Interviewer: The target is a DUF6922 domain-containing protein from Ignavibacteria, possibly a single domain of it: MNKLSEKQKKYFWDCNFDELNFEDHKKFILIRLLTFADFEGIKFILKNYSAKEVNDYINSKGAMTLTHNNLCFWQKLTKYDELWEK

The starting nanobody, numbered sequentially along its chain, is: QVQLQESGGGLVQAGGSLRLSCAASGTLDNVLADGWYRQAPGKEREFVAAITLFGTIRYADSVKGRFTISRDNAKNTVYLQMNSLKPEDTAVYYCAVLTYRSGENSLYDYWGQGTQVTVSS

The predicted pose of the binder on its target:
Amino acid sequence: MNKLSEKQKKYFWDCNFDELNFEDHKKFILIRLLTFADFEGIKFILKNYSAKEVNDYINSKGAMTLTHNNLCFWQKLTKYDELWEK
Amino acid sequence: QVQLQESGGGLVQAGGSLRLSCAASGTLDNVLADGWYRQAPGKEREFVAAITLFGTIRYADSVKGRFTISRDNAKNTVYLQMNSLKPEDTAVYYCAVLTYRSGENSLYDYWGQGTQVTVSS
């Protein structure tokens, strides 16, 4: 079963959302959701990704692709180990 | 606006039990976790226990098996049941709620005033 729901559809305007598969597109989905940083996206990331996966992205390309405020937000959130399901 | 109030602290002998409560006044939006922290004199505040937005419960290693965190959503209250208390558990205990502020894209912590727990040997 695809872990994506209608709550995330608005972030994927440029592809067929019904065919988007979490397992096959995991990194693409992460990058899109990190960029938008709303509460539904935050919950999805906390449930389905590890802090390490997010840190790996933000330490490699995040400074070039995220706004300063958004980058600071994710850097802080990854330090709350208790929040991450993975 | 939103205030957190702890209660249930006090003096207890080693091996005893206490139950702390944390009641929230007002409405909390976008809650990421409810938790308990403690601070002994001259030491840094340390994590004790939390319930995440997914209902997952976390404990510090020093309290596992002795402390139990729970939440009563109808009463908007979080509890910490502390059993088998030791002198090293002596501290001011704080409840805290971590929230997401969507308009500012930021995290915000609400903190209670603290309640003293003293465990005598």
């Amino acid at each position: 079963m695809n872990k994506l729901s209608e709550k995330q559809k608005k972030y994927f305007w440029d592809c067929n959302f019904d065919e988007l598969n979490f397992e096959d597109h995991k990194k693409f989905i992460l990058i899109r959701l990190l960029t938008f940083a709303d509460f539904e996206g935050i919950k999805f990331i906390l449930k389905n990704y590890s802090a390490k996966e997010v840190n790996d992205y933000i330490n490699s390309k995040g400074a070039m692709t995220l706004t300063h405020n958004n980058l600071c937000f994710w850097q802080k959130l990854t330090k709350y180990d208790e929040l991450w399901e993975k | 606006q939103v205030q957190l109030q702890e209660s249930g602290g006090g003096l207890v002998q080693a091996g005893g039990s206490l139950r702390l409560s944390c009641a929230a006044s007002g409405t909390l939006d976008n809650v990421l976790a409810d938790g308990w922290y403690r601070q002994a004199p001259g030491k840094e505040r340390e994590f004790v226990a939390a319930i995440t937005l997914f209902g997952t419960i976390r404990y510090a290693d020093s309290v596992k098996g002795r402390f139990t965190i729970s939440r009563d959503n109808a009463k908007n209250t979080v509890y910490l049941q502390m059993n088998s208390l030791k002198p090293e558990d002596t501290a001011v205990y704080y409840c805290a709620v971590l929230t997401y502020r969507s308009g500012e894209n930021s995290l915000y912590d609400y903190w209670g005033q603290g309640t003293q727990v003293t465990v005598s040997s």

Designer: All structures and binding effects here are computed, not measured.

Interviewer: What happens with arginine in place of the binder's Glu104, in CDR3?

Designer: The variant ties with the starting design in silico, so the start remains our reference. Glu104 hydrogen-bonds through its backbone to the target's Asn69. Arginine makes no lasting contact, and the binder's Leu107 also loses touch with the target's Tyr80. Since even a charge reversal is tolerated, this side chain probably contributes little.

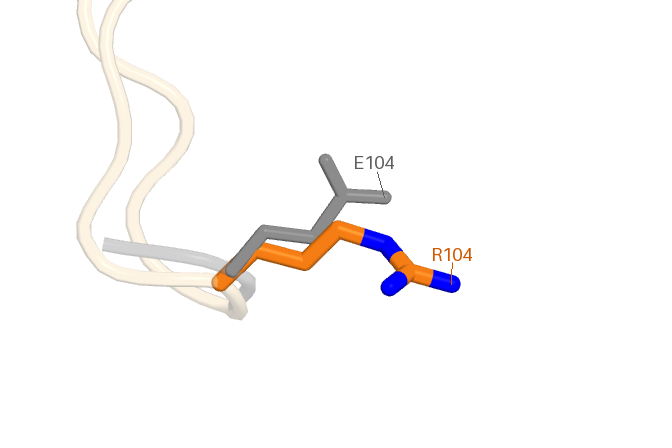
Arginine in place of Glu104, with the old side chain gray and the new one orange; target residues, blue in these close-ups, are too distant to appear here. Here and below, any dashes link polar atoms that lie close in one sampled model; the discussion ignores those that don't recur across predictions.

Interviewer: And threonine in place of Ile57, in CDR2?

Designer: That is predicted to bind better, and it becomes the reference. Neither residue has a persistent contact with the target, so the contacts don't explain the gain. Threonine keeps isoleucine's branched shape while being more polar, which might suit an exposed position, but that is conjecture.

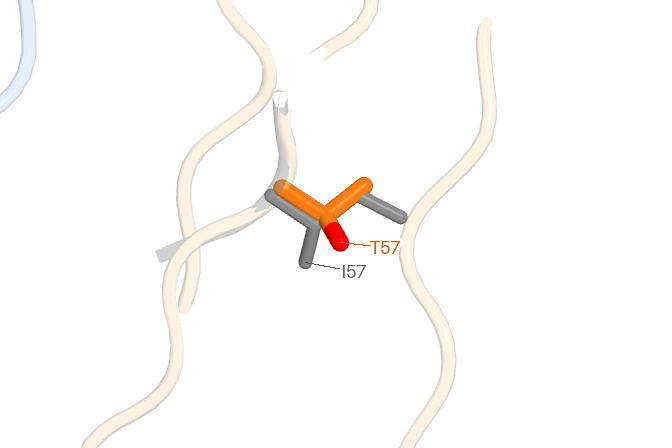
Threonine in place of Ile57, with no target residue near enough to draw.

Interviewer: Staying in CDR2, how does phenylalanine in place of Leu53 fare?

Designer: It underperforms in silico by a wide margin, so leucine stays. Leu53 rests against the target's Lys43. Phenylalanine reaches both Lys43 and Leu46, but its neighbor on the binder, Phe54, loses its own contact with Lys43. I infer that the larger ring crowds a residue that is already well seated.

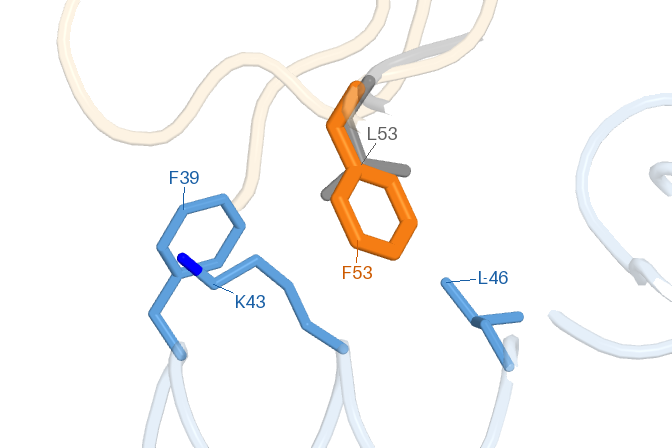
Phenylalanine in place of Leu53, beside the target's Phe39, Lys43 and Leu46.

Interviewer: What about glutamine in place of Asp109, in CDR3?

Designer: By the model, this variant is more likely to bind, and it takes over as the reference. Both residues only graze the target's Tyr80. The visible difference lies elsewhere: the binder's Tyr100 gains a hydrogen bond to the backbone of the target's Ala37. Removing the negative charge may let the loop settle differently, though any such benefit is indirect.

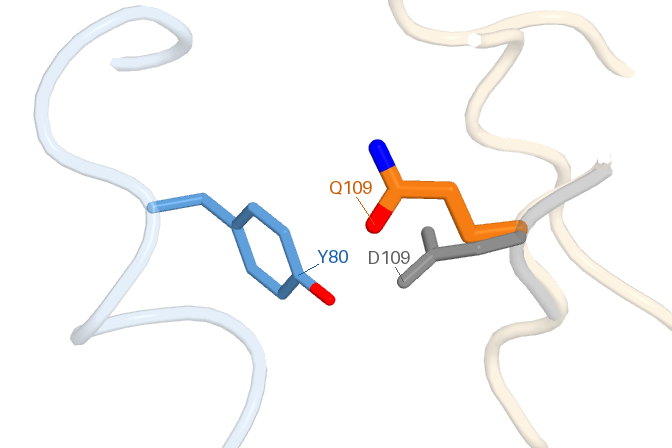
Glutamine in place of Asp109, near the target's Tyr80.

Interviewer: Back in CDR2, what does lysine in place of Phe54 do?

Designer: It is predicted to bind far worse, and we keep the reference. Phe54 lies against the target's Lys43, Leu46, Lys47 and Glu85. Those charged residues have hydrocarbon stems, which together with the leucine can cradle a ring. With lysine, the model finds no placement of the nanobody it can trust, so I can't describe new contacts. Losing the ring is a plausible cause.

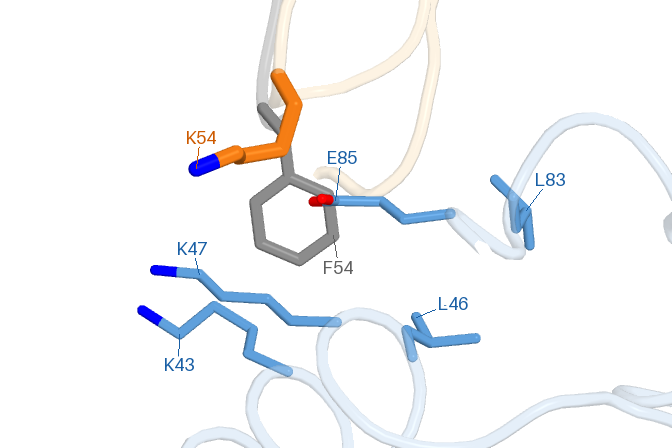
Lysine in place of Phe54, with the target's Lys43, Leu46, Lys47, Leu83 and Glu85.

Interviewer: How about proline in place of Leu32, in CDR1?

Designer: That is far inferior by the score and is dropped. Leu32 touches the target's Phe39 and Leu83, a natural hydrophobic match. The proline variant yields no reliable binding arrangement. Proline has less reach and also constrains the backbone, so lost packing, a distorted loop or both could be responsible.

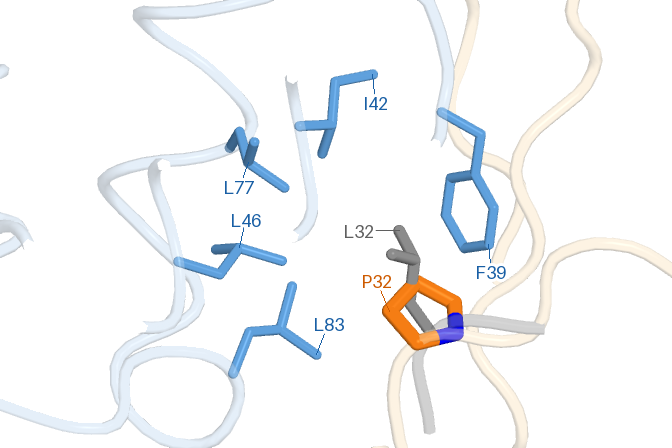
Proline in place of Leu32, with the target's Phe39, Ile42, Leu46, Leu77 and Leu83.

Interviewer: And serine in place of the binder's Phe54?

Designer: It falls far below the reference in silico, so phenylalanine stays. The nanobody docks differently altogether. Away from the patch around the target's Leu46, Ser54 sits against Cys72 and Phe73, with a hydrogen bond from its own backbone to Asn69 and another to the backbone of Phe73. These contacts belong to a different arrangement, which suggests that a small polar residue can't hold the original one.

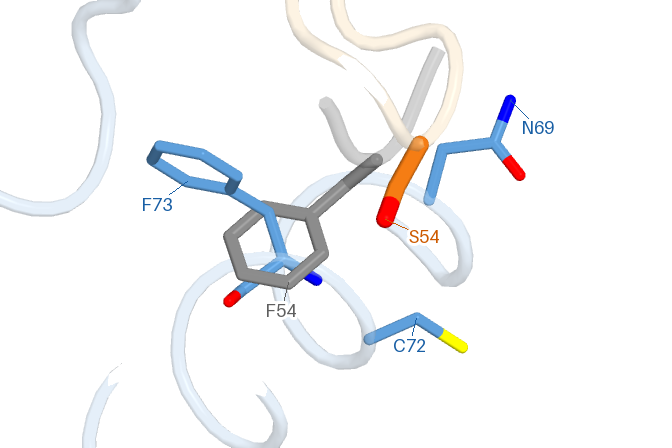
Serine in place of Phe54, with the old binder laid onto the new pose beside the target's Asn69, Cys72 and Phe73.

Interviewer: What if threonine in place of Phe54 comes with tryptophan in place of Tyr100?

Designer: The pair is much less likely to bind, by the model, and neither is kept. Thr54 hydrogen-bonds to the target's Glu85 but gives up the ring's packing. Trp100 retains tyrosine's contacts with the target's Phe39, Ile42 and Phe73, adds Asp38, and loses the bond to Ala37.

The binder's Tyr37 and Phe47 now reach the target's Glu82, and its Thr52 meets Leu83, while its Arg58 loses a hydrogen bond to the Glu82 backbone. Earlier results make me suspect position 54, but this variant can't separate the two substitutions.

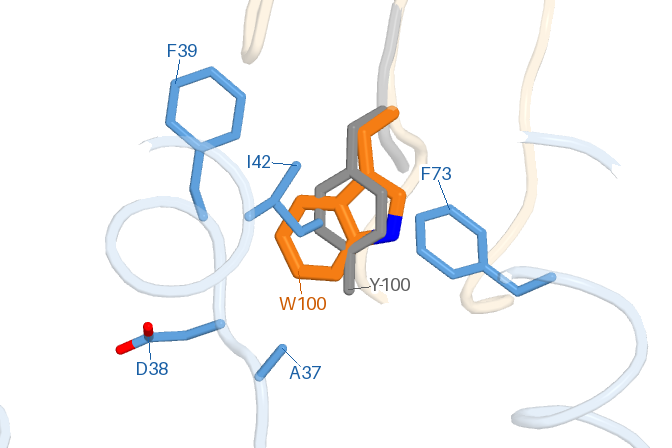
Tryptophan in place of Tyr100, with the target's Ala37, Asp38, Phe39, Ile42 and Phe73.

Interviewer: How does phenylalanine in place of Tyr100 do, together with valine in place of Asn105?

Designer: This variant outperforms the reference in silico and replaces it, carrying both CDR3 substitutions forward. Phe100 lacks the hydroxyl and loses the bond to the target's Ala37, but it still nestles against Phe39, Ile42 and Phe73 and adds Asp38. Val105 touches the target's Phe73, as asparagine does.

Both substitutions put less polar groups against a largely hydrophobic surface, which may lower the cost of shedding water. I can't credit either alone, but the Ala37 bond appears dispensable.

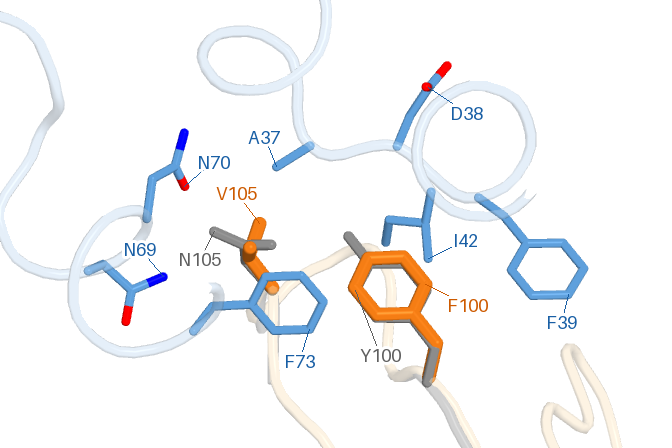
Phenylalanine in place of Tyr100 and valine in place of Asn105, with target residues including Phe39, Ile42, Asn69 and Phe73.

Interviewer: What about serine in place of Ala33, in CDR1, plus phenylalanine in place of Leu53?

Designer: The combination is inferior by the score, so the reference holds. Ala33 just brushes the target's Leu83, and serine brushes Glu82 as well. Phe53 again adds the target's Leu46 while the binder's Phe54 loses Lys43. That repeats the earlier pattern, although serine could share the blame.

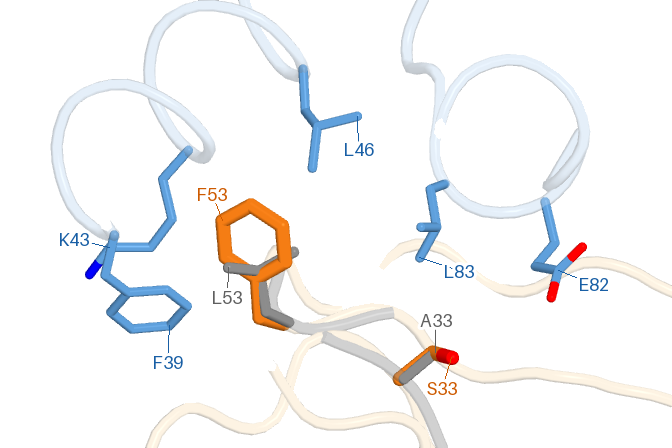
Phenylalanine in place of Leu53 and serine in place of Ala33, with the target's Phe39, Lys43, Leu46, Glu82 and Leu83.

Interviewer: And phenylalanine in place of Leu53 alone, on this reference?

Designer: It is predicted to bind worse, and leucine is retained. The same exchange appears: Phe53 touches the target's Lys43 and Leu46, and Phe54 is parted from Lys43. So this substitution is enough to cause a loss without serine. An added contact seems to be a poor trade when it disturbs the neighboring ring.

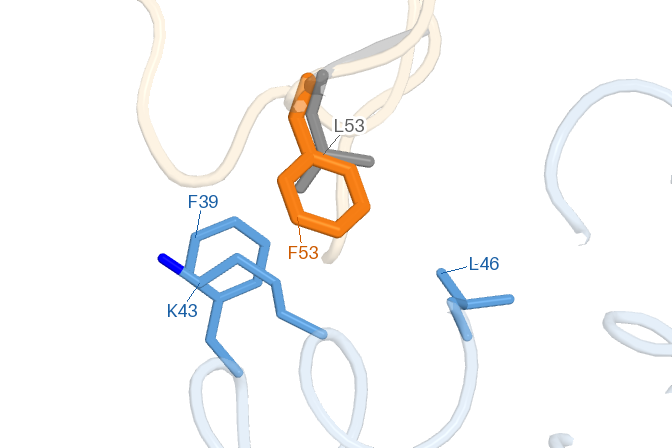
Phenylalanine in place of Leu53, near the target's Phe39, Lys43 and Leu46.

Interviewer: Then serine in place of Ala33 by itself?

Designer: It is about level with the reference by the score, and isn't adopted. Serine makes only glancing contact with the target's Glu82 and Leu83, while the binder's Leu98 loses its contact with Leu83. The small hydroxyl seems tolerated, which points to Phe53 as the main liability in the pair.

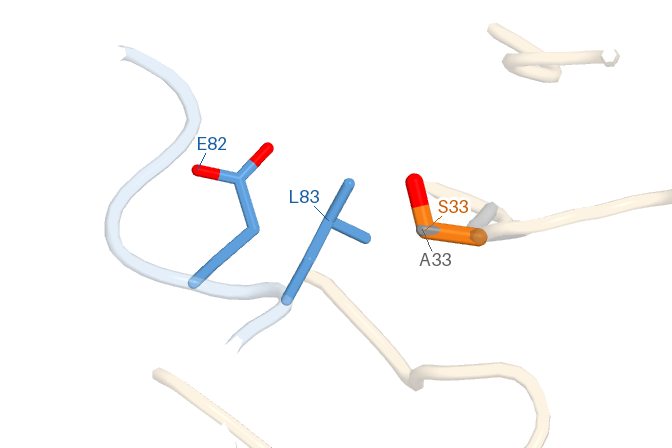
Serine in place of Ala33, near the target's Glu82 and Leu83.

Interviewer: What comes of lysine in place of Phe54 with glycine in place of Thr56?

Designer: The model rates it much less likely to bind, and both are discarded. Lys54 forms a salt bridge with the target's Glu85 and lies against Lys47, but that brings two positive charges together, and the contacts with Lys43 and Leu46 are gone. Glycine removes Thr56's hydrogen bond to Glu85, and the binder's Arg58 loses its bond to the Glu82 backbone. The salt bridge apparently can't make up for all that.

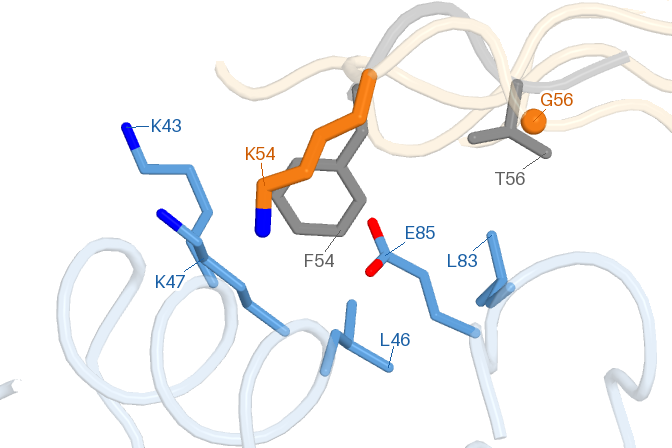
Lysine in place of Phe54 and glycine in place of Thr56, with the target's Lys43, Leu46, Lys47, Leu83 and Glu85.

Interviewer: How does lysine in place of Phe54 fare alone on the present reference?

Designer: It underperforms heavily in silico, leaving the reference unchanged. Lys54 touches the target's Glu85 without a salt bridge and remains close to the like charge of Lys47. The binder's Thr56, though present, loses its bond to Glu85. Repulsion may add to the damage, but uncharged serine also fares badly, so the missing ring is the more general explanation.

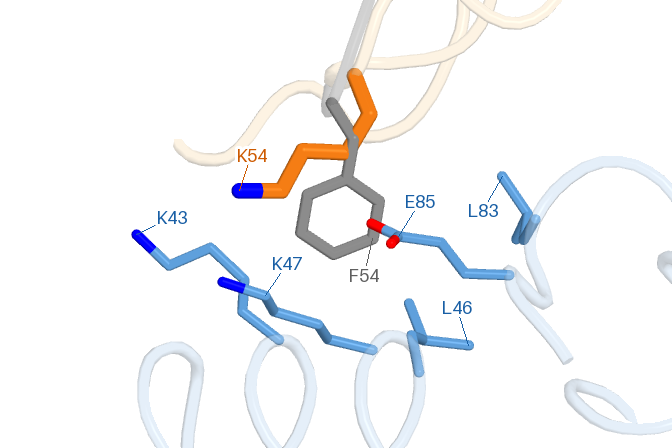
Lysine in place of Phe54, beside the target's Lys43, Leu46, Lys47, Leu83 and Glu85.

Interviewer: And lysine in place of both Phe54 and Arg58?

Designer: That is far inferior by the score, and neither is carried forward. Lys54 has none of the ring's packing and still sits near the target's Lys47, while Thr56 again loses Glu85. Arg58 hydrogen-bonds to the backbone of the target's Glu82 and Trp84. Lys58 bonds to the Asp81 backbone instead, resting against Asp81 and Glu82. Arginine's broad tip may span backbone carbonyls better, but Lys54 alone is so costly that I can't judge Lys58.

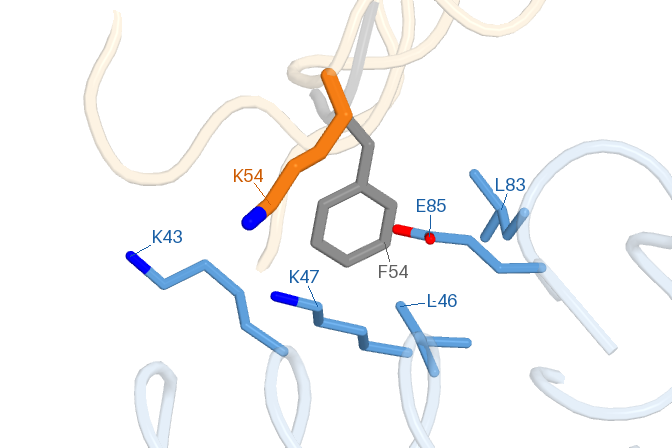
Lysine in place of Phe54, shown with the target's Lys43, Leu46, Lys47, Leu83 and Glu85.

Interviewer: What does glycine in place of Leu32 do?

Designer: It is predicted to bind much worse, so leucine stays. Glycine loses the target's Phe39 and scarcely reaches Leu83. Elsewhere, the binder's Ala33 and Tyr37 meet the target's Glu82 and its Thr52 bonds to Glu85, but Arg58 lets go of Glu82 and Phe100 of Asp38. Flexible glycine and rigid proline both fare badly, which suggests their shared fault is the missing hydrophobic bulk.

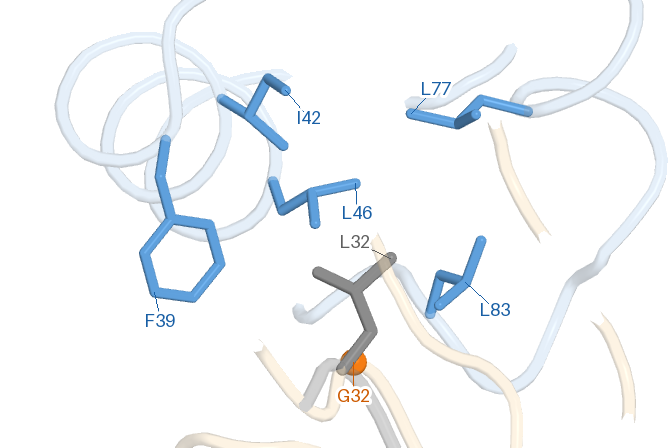
Glycine in place of Leu32, with the target's Phe39, Ile42, Leu46, Leu77 and Leu83.

Interviewer: Which design comes out best overall?

Designer: The one carrying Thr57, Phe100, Val105 and Gln109. It is predicted to bind far better than the start, with a confidently modelled interface.

Its sequence is: QVQLQESGGGLVQAGGSLRLSCAASGTLDNVLADGWYRQAPGKEREFVAAITLFGTTRYADSVKGRFTISRDNAKNTVYLQMNSLKPEDTAVYYCAVLTFRSGEVSLYQYWGQGTQVTVSS

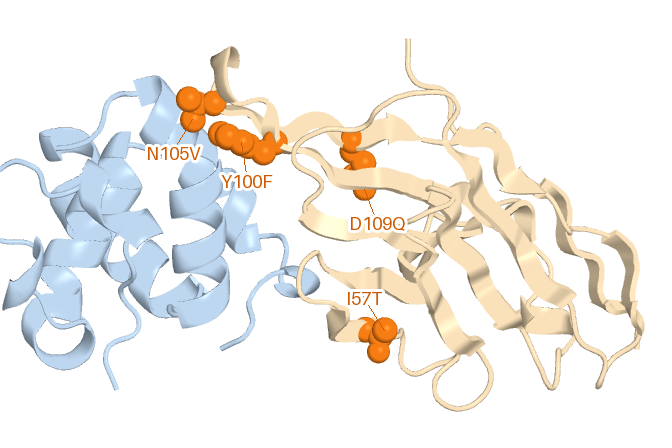
The whole final complex, with the target pale blue, the binder pale orange and the side chains that differ from the start as orange spheres.

Interviewer: So what does this target want from a binder?

Designer: The predictions favor well-fitted hydrophobic side chains on its helices. The clearest cases are the binder's Phe54, against the target's Lys43, Leu46, Lys47 and Glu85, and its Leu32, against Phe39 and Leu83. Leucine is preferred to phenylalanine at binder position 53.

In CDR3, they favor Phe100 and Val105 as a pair around the target's Phe73. The binder's Leu98 and Leu107 extend the packing toward Tyr80, though neither is varied here. At the polar edge, the best design keeps Thr56 bonded to the target's Glu85 and Arg58 to the Glu82 and Trp84 backbone. Threonine at binder position 57 and glutamine at 109 are favored despite little or no direct contact.

The predictions argue against small polar or positive residues at binder position 54, glycine or proline at 32, and extra bulk at 53. New hydrogen bonds or a salt bridge don't appear to repay the loss of that hydrophobic fit.